Mutating an antibody Fv against a DUF2442 domain-containing protein

Target, from Chromatiaceae: MDWDVKEAHVLEHGCIYVKFADGLEGKVRFQPTAYRGVFAKLRDPAEFNKLMVNGYFVTWPGELDLAPDAMHEQIEQSGEWIIH

Starting Fv: VH: EVQLQESGPSLVKPSQTLSLTCSVTGDFSRAPRLSWIRKFPGNKLEYMGYINSRGNTHYHPSLKSRISITRDTSKNQYYLQLNSVTTEDTATYYCASRGLSVWGAGTTVTVSS VL: DIVLTQSPATLSVTPGDSVSLSCRASQSISNNLHWYQQKSHESPRLLIKYASETLSGIPSRFSGSGSGTDFTLSINSVETEDFGMYFCQQRLISLRTFGGGTKLEIK

The predicted pose of the binder on its target:
């Protein structure tokens, strides 16, 4: 049960492909209403496209990291993690 | 099944390093991620960080400059180091695993002169 | 930071009462909210995952509801063993945060 992210990249504004070290893969999808608070800067596609993998989790500049365990659990259940 | 127990000093002086051990008994392979959490006087909980099954760590940003989480798989032990402590680091420290569904009993550390 | 505000800070009840504990997030966290119970001299215990997901070994009198920013933990017919602290926790971002807690005490 390893939540390390091996690969991730932006598919389109608001949608990310993710592959974990254990082979699980899926998507993270931001609904338009999600761009508030800590995610506000991601409303700008240019900022969203700065997605990085820090060897084991996805991140954006400013130490904005998605919880890899929550991501893995949601993708395992339904193929995607929808953030509202 | 897995069981967790924290150990270490109950009193540490300011500016010193706090060092704690989490000992794992039972099926060590069922503790793939080990987290440290602390509870301050006044019942405030803070998630400090974790180490995963590959040895990769993730720390609370406010602690990144002072914290280290390590492990020794041959001893079934995980370690917390917190450098340059102040009285504000006085807390009960817990280790937890399995998505925080399994917790140790906690160990109270007082930082005082 | 995602701030979780729990209310009330203290809730005094008689065994047999049904109660609701509130947790409000500073921004939407969808269903990424867990509830924990901590009795005196014990470590926290996970009660509810993902706002409403029940767990084996947890009495059915505990239930959770809500999504987005407003979440509720309900205890139907409080028992004497239920007194203690209750915490919510967000699990949307790696910087996990806990609410300040609600103390459930005997009236």
């Amino acid at each position: 049960m390893d939540w390390d992210v091996k690969e991730a990249h932006v598919l389109e504004h608001g949608c990310i492909y993710v592959k974990f070290a254990d082979g699980l893969e899926g998507k993270v999808r931001f609904q338009p209403t999600a761009y508030r608070g800590v995610f506000a800067k991601l409303r700008d596609p240019a900022e969203f496209n700065k997605l990085m993998v820090n060897g084991y989790f996805v991140t954006w500049p400013g130490e904005l990291d998605l919880a890899p365990d929550a991501m893995h659990e949601q993708i395992e259940q339904s193929g995607e993690w929808i953030i509202h | 099944e897995v069981q967790l127990q924290e150990s270490g000093p109950s009193l540490v002086k300011p500016s010193q390093t706090l060092s704690l051990t989490c000992s794992v008994t039972g099926d060590f392979s069922r503790a793939p991620r080990l987290s440290w959490i602390r509870k301050f006087p006044g019942n405030k909980l803070e998630y400090m960080g974790y180490i995963n099954s590959r040895g990769n760590t993730h720390y609370h940003p406010s602690l990144k400059s002072r914290i280290s989480i390590t492990r020794d798989t041959s001893k079934n032990q995980y370690y917390l180091q917190l450098n340059s402590v102040t009285t504000e680091d006085t807390a009960t420290y817990y280790c937890a695993s399995r998505g925080l569904s399994v917790w140790g009993a906690g160990t109270t550390v007082t930082v005082s002169s | 930071d995602i701030v979780l505000t729990q209310s009330p800070a203290t809730l005094s009840v008689t065994p047999g009462d049904s109660v609701s504990l509130s947790c409000r997030a500073s921004q939407s966290i969808s269903n990424n909210l867990h509830w924990y119970q901590q009795k005196s001299h014990e470590s926290p215990r996970l009660l509810i995952k993902y706002a409403s997901e029940t767990l084996s070994g947890i009495p059915s009198r505990f239930s959770g509801s809500g999504s987005g920013t407003d979440f509720t933990l309900s205890i139907n017919s409080v028992e004497t063993e239920d007194f203690g602290m209750y915490f919510c926790q967000q699990r949307l971002i790696s910087l996990r945060t806990f609410g300040g807690g609600t103390k459930l005490e005997i009236k």

The site spans the target's N-terminal residues, loops around Val38, Tyr56 and Asp65, a helix bearing Asp69 and Glu73, and the C-terminal stretch from Trp81 to His84. Antibody residues are labelled VH or VL and numbered sequentially along each chain, not by an antibody scheme. All structures and binding effects here come from a computer model, not from measurement. Each trial makes one mutation in the baseline, the best design so far.

1. What does VL Ser94Ile do in CDR-L3? The serine hydrogen-bonds to the backbone of target Asp65 and Leu66.

Prediction: The mutation is computed to be neutral, so the baseline stands. Isoleucine keeps the backbone bond to Asp65 and packs against target Phe57, Asp65 and Pro68. That packing may simply offset the lost bond to Leu66.

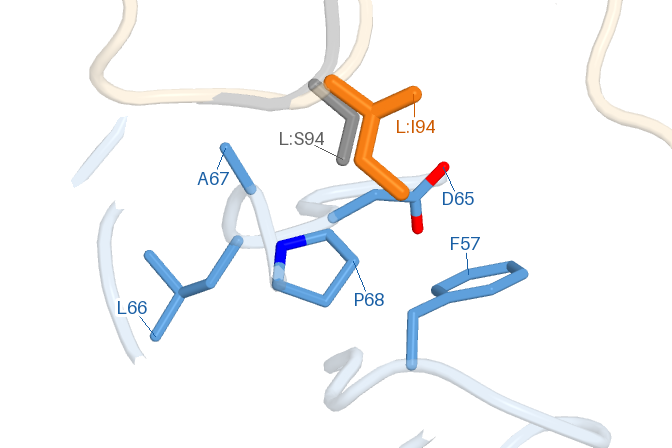
VL Ser94Ile beside target Phe57, Asp65 and Pro68, with the old side chain gray, the new one orange and target residues blue. Dashes in these pictures mark polar contacts in a single prediction; a bond that most other predictions lack is treated as absent in the text.

2. How does VL Leu92Tyr fare? This CDR-L3 leucine nestles against target Phe39, Trp81 and Ile83, and its backbone bonds to that of Ala67.

Prediction: Tyrosine is computed to be unfavorable and is dropped. The model cannot place the variant with confidence. A larger, rigid ring with a polar tip may not fit this hydrophobic patch.

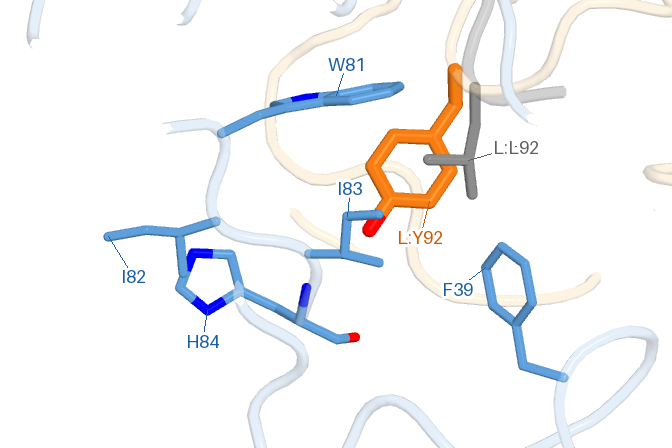
VL Leu92Tyr, laid onto the baseline's pose, with target Phe39, Trp81 and Ile83.

3. What follows from VL Gln27Glu in CDR-L1? The glutamine hydrogen-bonds to the backbone of target Arg36 and Val38 and rests on Gly37 and Val38.

Prediction: The result is computed to be unfavorable, and glutamine stays. No reliable binding arrangement emerges. Glutamate has a similar shape but cannot donate hydrogen bonds to backbone carbonyls, which may be the trouble.

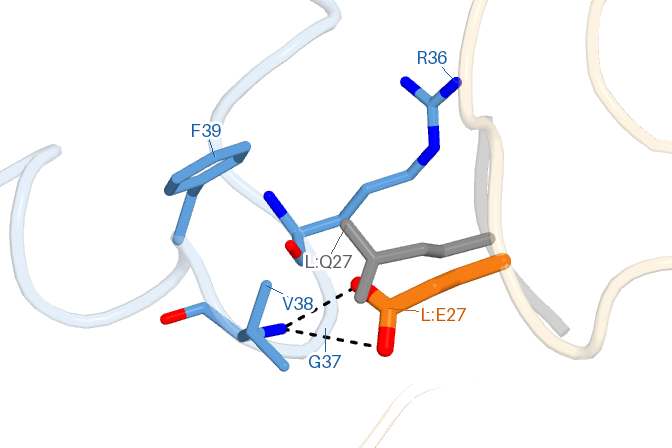
VL Gln27Glu with target Arg36, Gly37 and Val38.

4. Does VL Ser30Asn matter? This CDR-L1 serine lies against target His84 and hydrogen-bonds to its backbone.

Prediction: The swap is computed to be neutral and is not kept. Asparagine bonds to the backbone of both Ile82 and His84, while VL Asn32 loses its packing on target Trp81. Gain and loss plausibly cancel.

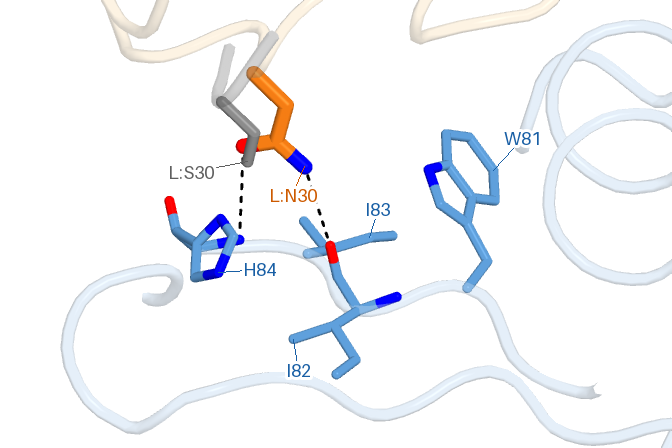
VL Ser30Asn with target Trp81, Ile82 and His84.

5. What happens with VL Arg91Asn in CDR-L3? The arginine forms a salt bridge with target Asp69, as do VL Arg96 and VH Arg33.

Prediction: This is computed to be strongly favorable and becomes the baseline. Asparagine hydrogen-bonds to Asp69, and the bonds around target Asp65 rearrange. Three arginines may crowd one carboxylate, so a compact neutral partner could ease repulsion while keeping a polar contact.

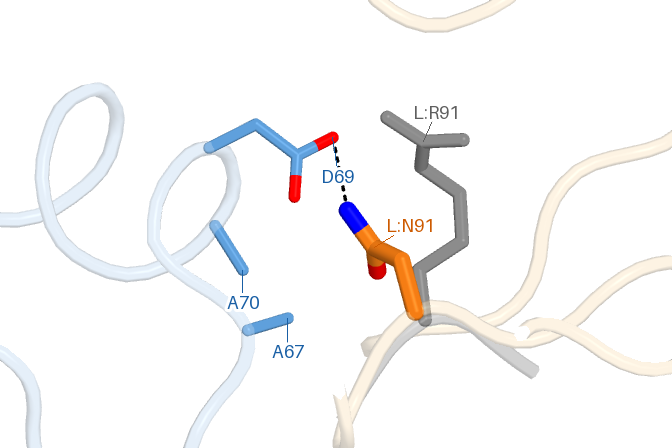
VL Arg91Asn with target Ala67, Asp69 and Ala70.

6. What is the effect of VL Asn32His? The CDR-L1 asparagine packs against target Trp81.

Prediction: Histidine is computed to be unfavorable, so asparagine remains. The ring touches target Gln74 and Trp81 and hydrogen-bonds to the latter, but VL Ser28 and Ser30 both lose their bonds to the backbone of target His84. The extra bulk may nudge the loop out of position.

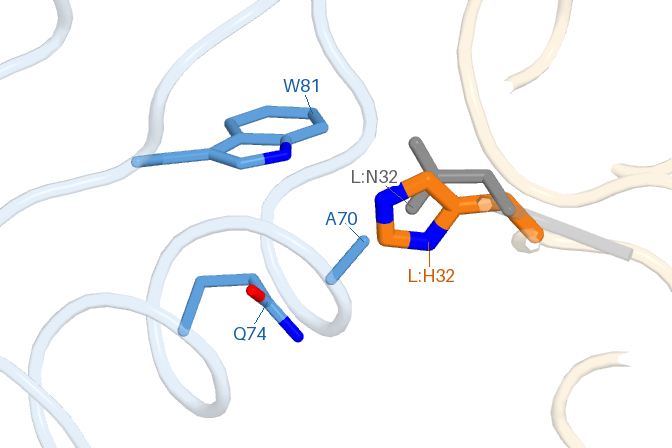
VL Asn32His with target Ala70, Gln74 and Trp81.

7. How does VH Asn56Val play out in CDR-H2? The asparagine lies against target Tyr56 and hydrogen-bonds to it.

Prediction: Valine is computed to be favorable and joins the baseline. It packs on target Gly55 and Tyr56. VH His58 regains a hydrogen bond to target Asp65, while VH Asn52 loses one to Asp4. A nonpolar side chain probably suits this aromatic loop.

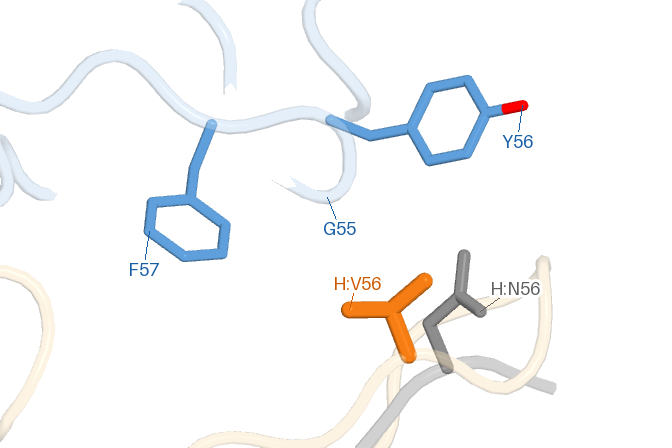
VH Asn56Val with target Gly55, Tyr56 and Phe57.

8. What about VL Lys49Asn? This framework lysine now only grazes target Glu73.

Prediction: The computed effect is neutral, and lysine stays. Asparagine finds no lasting contact, VL Tyr50 loses its hydrogen bond to Glu73, and VL Glu53 comes near that like charge. These shifts appear to matter little.

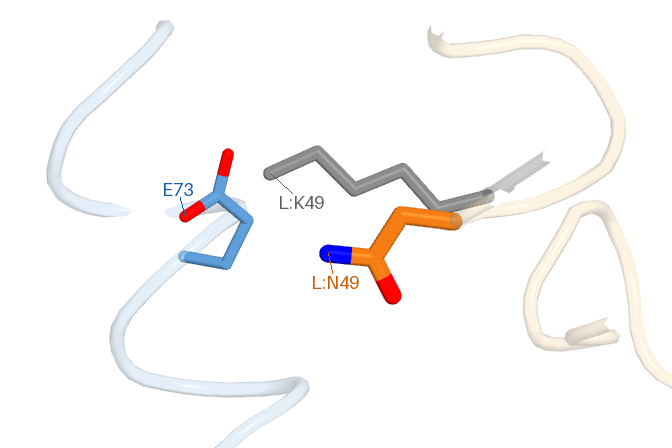
VL Lys49Asn with target Glu73.

9. What does VH Val56Ile change? The valine sits against target Gly55 and Tyr56.

Prediction: Isoleucine is computed to be about equivalent, so valine is retained. The longer side chain packs only on Gly55. Either branched nonpolar residue seems adequate, and the extra carbon finds nothing new to touch.

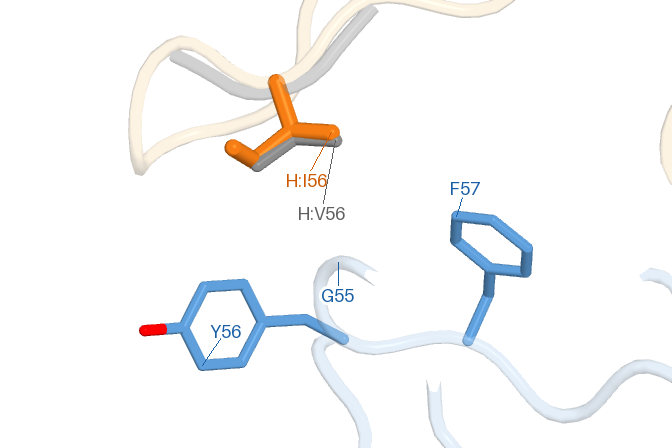
VH Val56Ile with target Gly55, Tyr56 and Phe57.

10. How does VH Tyr50Arg turn out? This CDR-H2 tyrosine makes no consistent contact with the target.

Prediction: The mutation is computed to be neutral and is set aside. Arginine forms a salt bridge with target Asp65, while VH Arg33 slips off target Pro68. The cost of stripping water from the charges may cancel the benefit of pairing them.

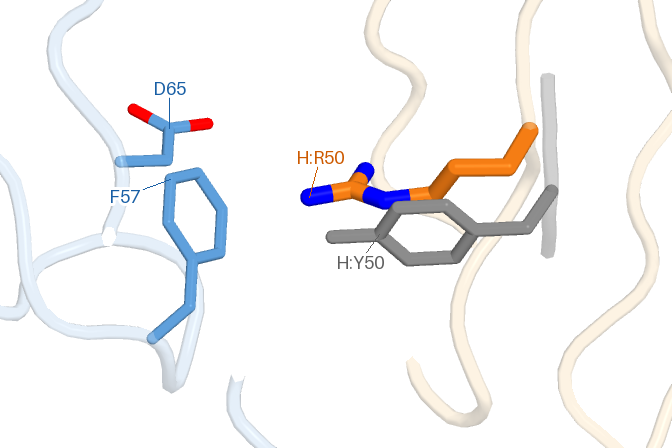
VH Tyr50Arg with target Phe57 and Asp65.

11. What comes of VL Arg96Tyr in CDR-L3? The arginine is salt-bridged to target Asp69.

Prediction: The exchange is computed to be favorable and is carried forward. Tyrosine hydrogen-bonds to Asp69, although VH Arg33 loses its packing on target Pro68. As at VL 91, a neutral donor may suit this aspartate better than another positive charge.

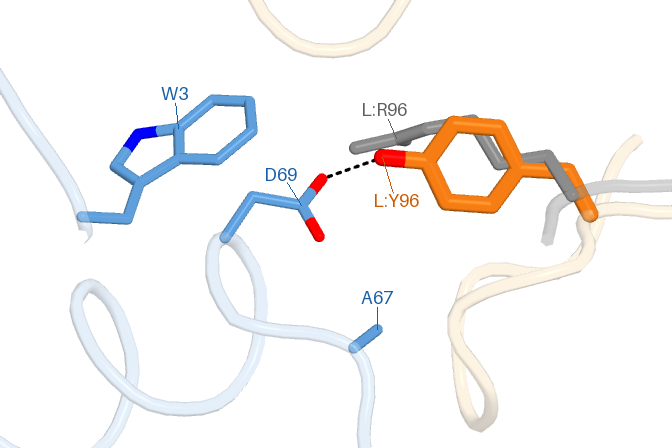
VL Arg96Tyr with target Trp3, Ala67 and Asp69.

12. What does VL Ser94Thr bring? The serine now packs on target Asp65 and shares a backbone hydrogen bond with it.

Prediction: Threonine is computed to be unfavorable and is discarded. It keeps both contacts, while VH Val56 shifts from target Phe57 to Tyr56 and VL Ile2 leaves target Val38. The contacts give no clear explanation, and branching alone is unconvincing because isoleucine is tolerated on the starting design.

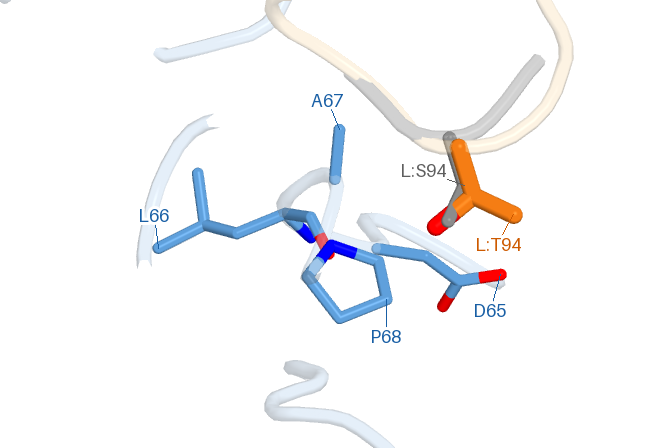
VL Ser94Thr with target Asp65, Leu66, Ala67 and Pro68.

13. Does VH Arg30Ile make a difference? This CDR-H1 arginine rests on target Met1, and their backbones hydrogen-bond.

Prediction: The outcome is computed to be neutral, leaving the baseline unchanged. Isoleucine only brushes Met1. Chain ends are often mobile, so this contact may be worth little.

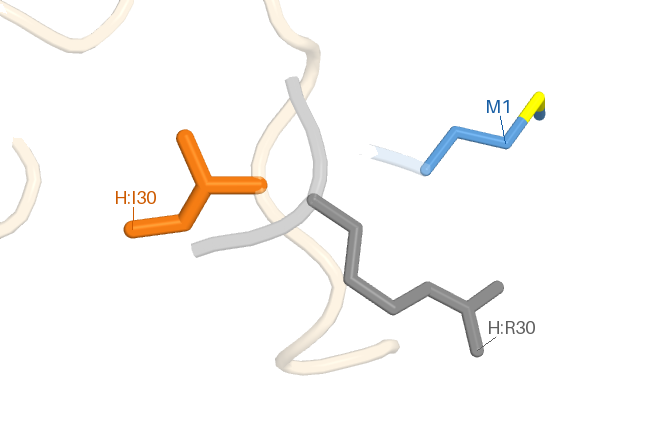
VH Arg30Ile with target Met1.

14. How does VL Tyr96Asn compare? The tyrosine hydrogen-bonds to target Asp69.

Prediction: Asparagine is computed to be strongly unfavorable, and tyrosine stays. The new residue holds no stable contact with the target. Arginine and tyrosine both reach Asp69 from here, whereas asparagine is probably too short.

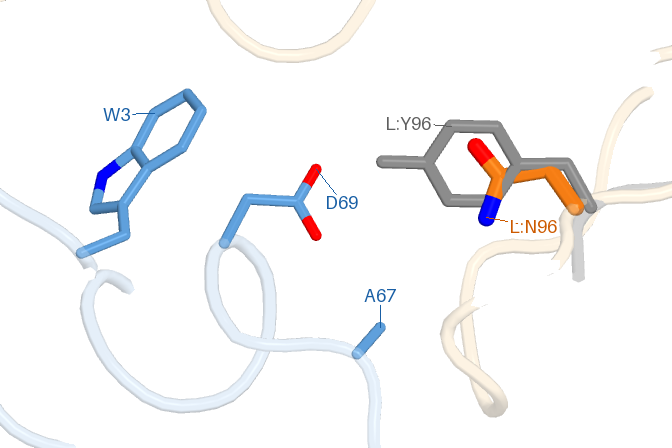
VL Tyr96Asn with target Trp3, Ala67 and Asp69.

15. What happens with VL Ile93Leu in CDR-L3? The isoleucine packs against target Phe39.

Prediction: Leucine is computed to be favorable and enters the baseline. It covers both Val38 and Phe39 of the target, while VL Ile2 loses Val38 and VH His58 gains packing on target Asp65. Branching farther from the backbone likely fits this nonpolar surface better.

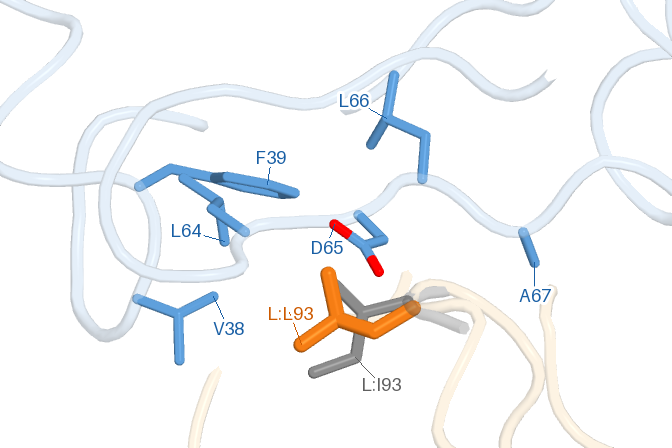
VL Ile93Leu with target Val38, Phe39 and Leu64.

16. What is the effect of VL Ser94Glu? The serine still lies against target Asp65, bonded backbone to backbone.

Prediction: Computed to be strongly unfavorable, the mutation is dropped. Glutamate keeps the backbone bond and packs on target Phe57, Asp65 and Pro68. Two salt bridges form elsewhere, but VH Asn52 and Ser53 lose hydrogen bonds and VL Leu93 leaves target Val38. Isoleucine touches the same three residues without penalty on the starting design, so negative charge beside Asp65 is the likely problem.

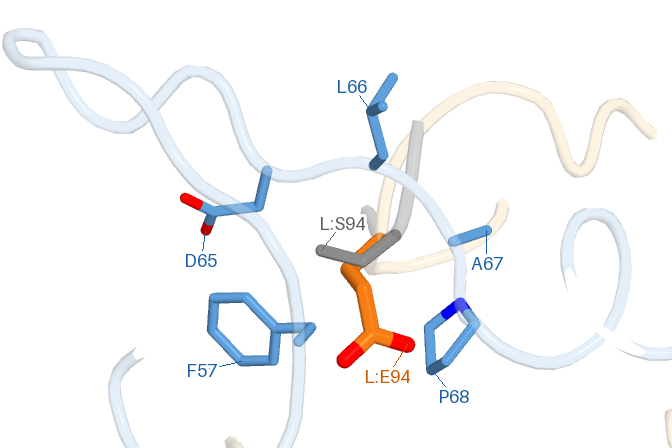
VL Ser94Glu with target Phe57, Asp65 and Pro68.

17. How does VL Leu92Tyr fare on the current baseline? The leucine retains its packing on target Phe39, Trp81 and Ile83 and its backbone bond to Ala67.

Prediction: Here it is computed to be strongly unfavorable, and leucine stays. Again the model settles on no trustworthy complex. Two setbacks on different baselines suggest that tyrosine itself fits this patch poorly.

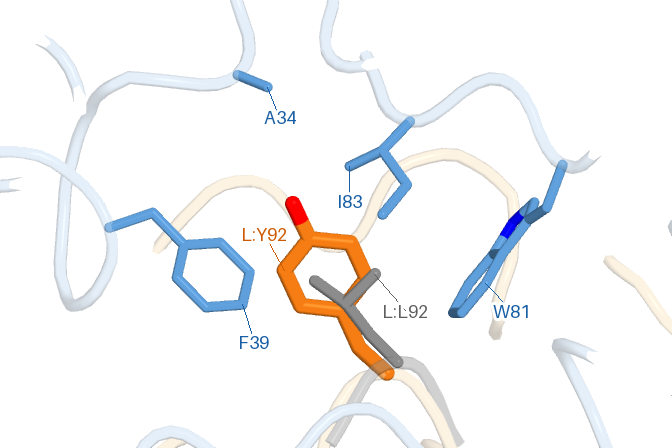
VL Leu92Tyr with target Phe39, Trp81 and Ile83.

18. What does VL Tyr50Asn do in CDR-L2? The tyrosine packs on target Ala70 and Glu73 and hydrogen-bonds to Glu73.

Prediction: The change is computed to be neutral and is not adopted. Asparagine keeps the hydrogen bond but not the packing, and a few other packing contacts lapse. VL Lys49 forms a salt bridge with Glu73, which may compensate.

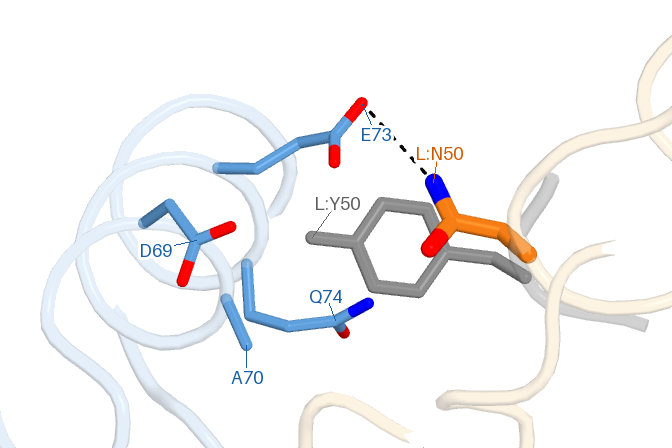
VL Tyr50Asn with target Asp69, Ala70 and Glu73.

The best design overall is the baseline from trial 15, carrying VH Asn56Val, VL Arg91Asn, VL Ile93Leu and VL Arg96Tyr. Its interface is modelled with confidence, and it is computed to be far more favorable than the start.

Final Fv: VH: EVQLQESGPSLVKPSQTLSLTCSVTGDFSRAPRLSWIRKFPGNKLEYMGYINSRGVTHYHPSLKSRISITRDTSKNQYYLQLNSVTTEDTATYYCASRGLSVWGAGTTVTVSS VL: DIVLTQSPATLSVTPGDSVSLSCRASQSISNNLHWYQQKSHESPRLLIKYASETLSGIPSRFSGSGSGTDFTLSINSVETEDFGMYFCQQNLLSLYTFGGGTKLEIK

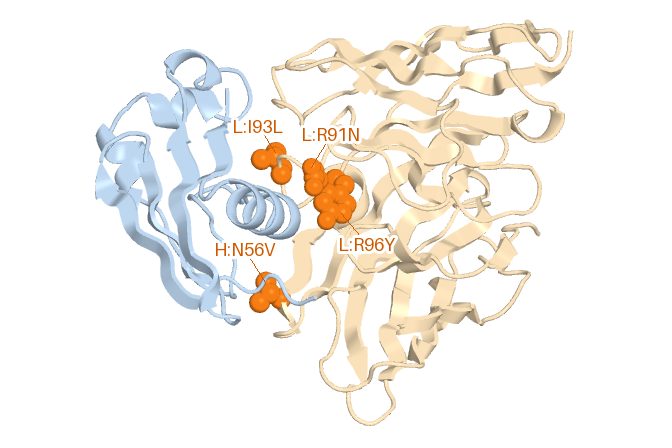
The whole final complex, with the target pale blue, the binder pale orange and side chains that differ from the start as orange spheres.

What does this target want from a binder? The predictions favor an interface carried by CDR-L3. Target Asp69 prefers neutral hydrogen-bond donors of suitable reach: short asparagine at VL 91 and long tyrosine at VL 96. The hydrophobic surface of target Val38, Phe39, Trp81 and Ile83 suits leucines at VL 92 and 93. Serine at VL 94 serves well against target Asp65.

Around that core, the predictions favor glutamine at VL 27 for the target backbone near Val38, a small residue such as asparagine at VL 32 beside target Trp81, and valine or isoleucine at VH 56 against the target's Gly55 to Phe57 loop. VH 30, VH 50, VL 30, VL 49 and VL 50 each tolerate the one substitution tried.

The predictions argue against arginines clustered on target Asp69, tyrosine at VL 92, asparagine at VL 96, histidine at VL 32, threonine at VL 94, and glutamate at VL 27 or 94. An added contact or salt bridge is no guarantee of better predicted binding.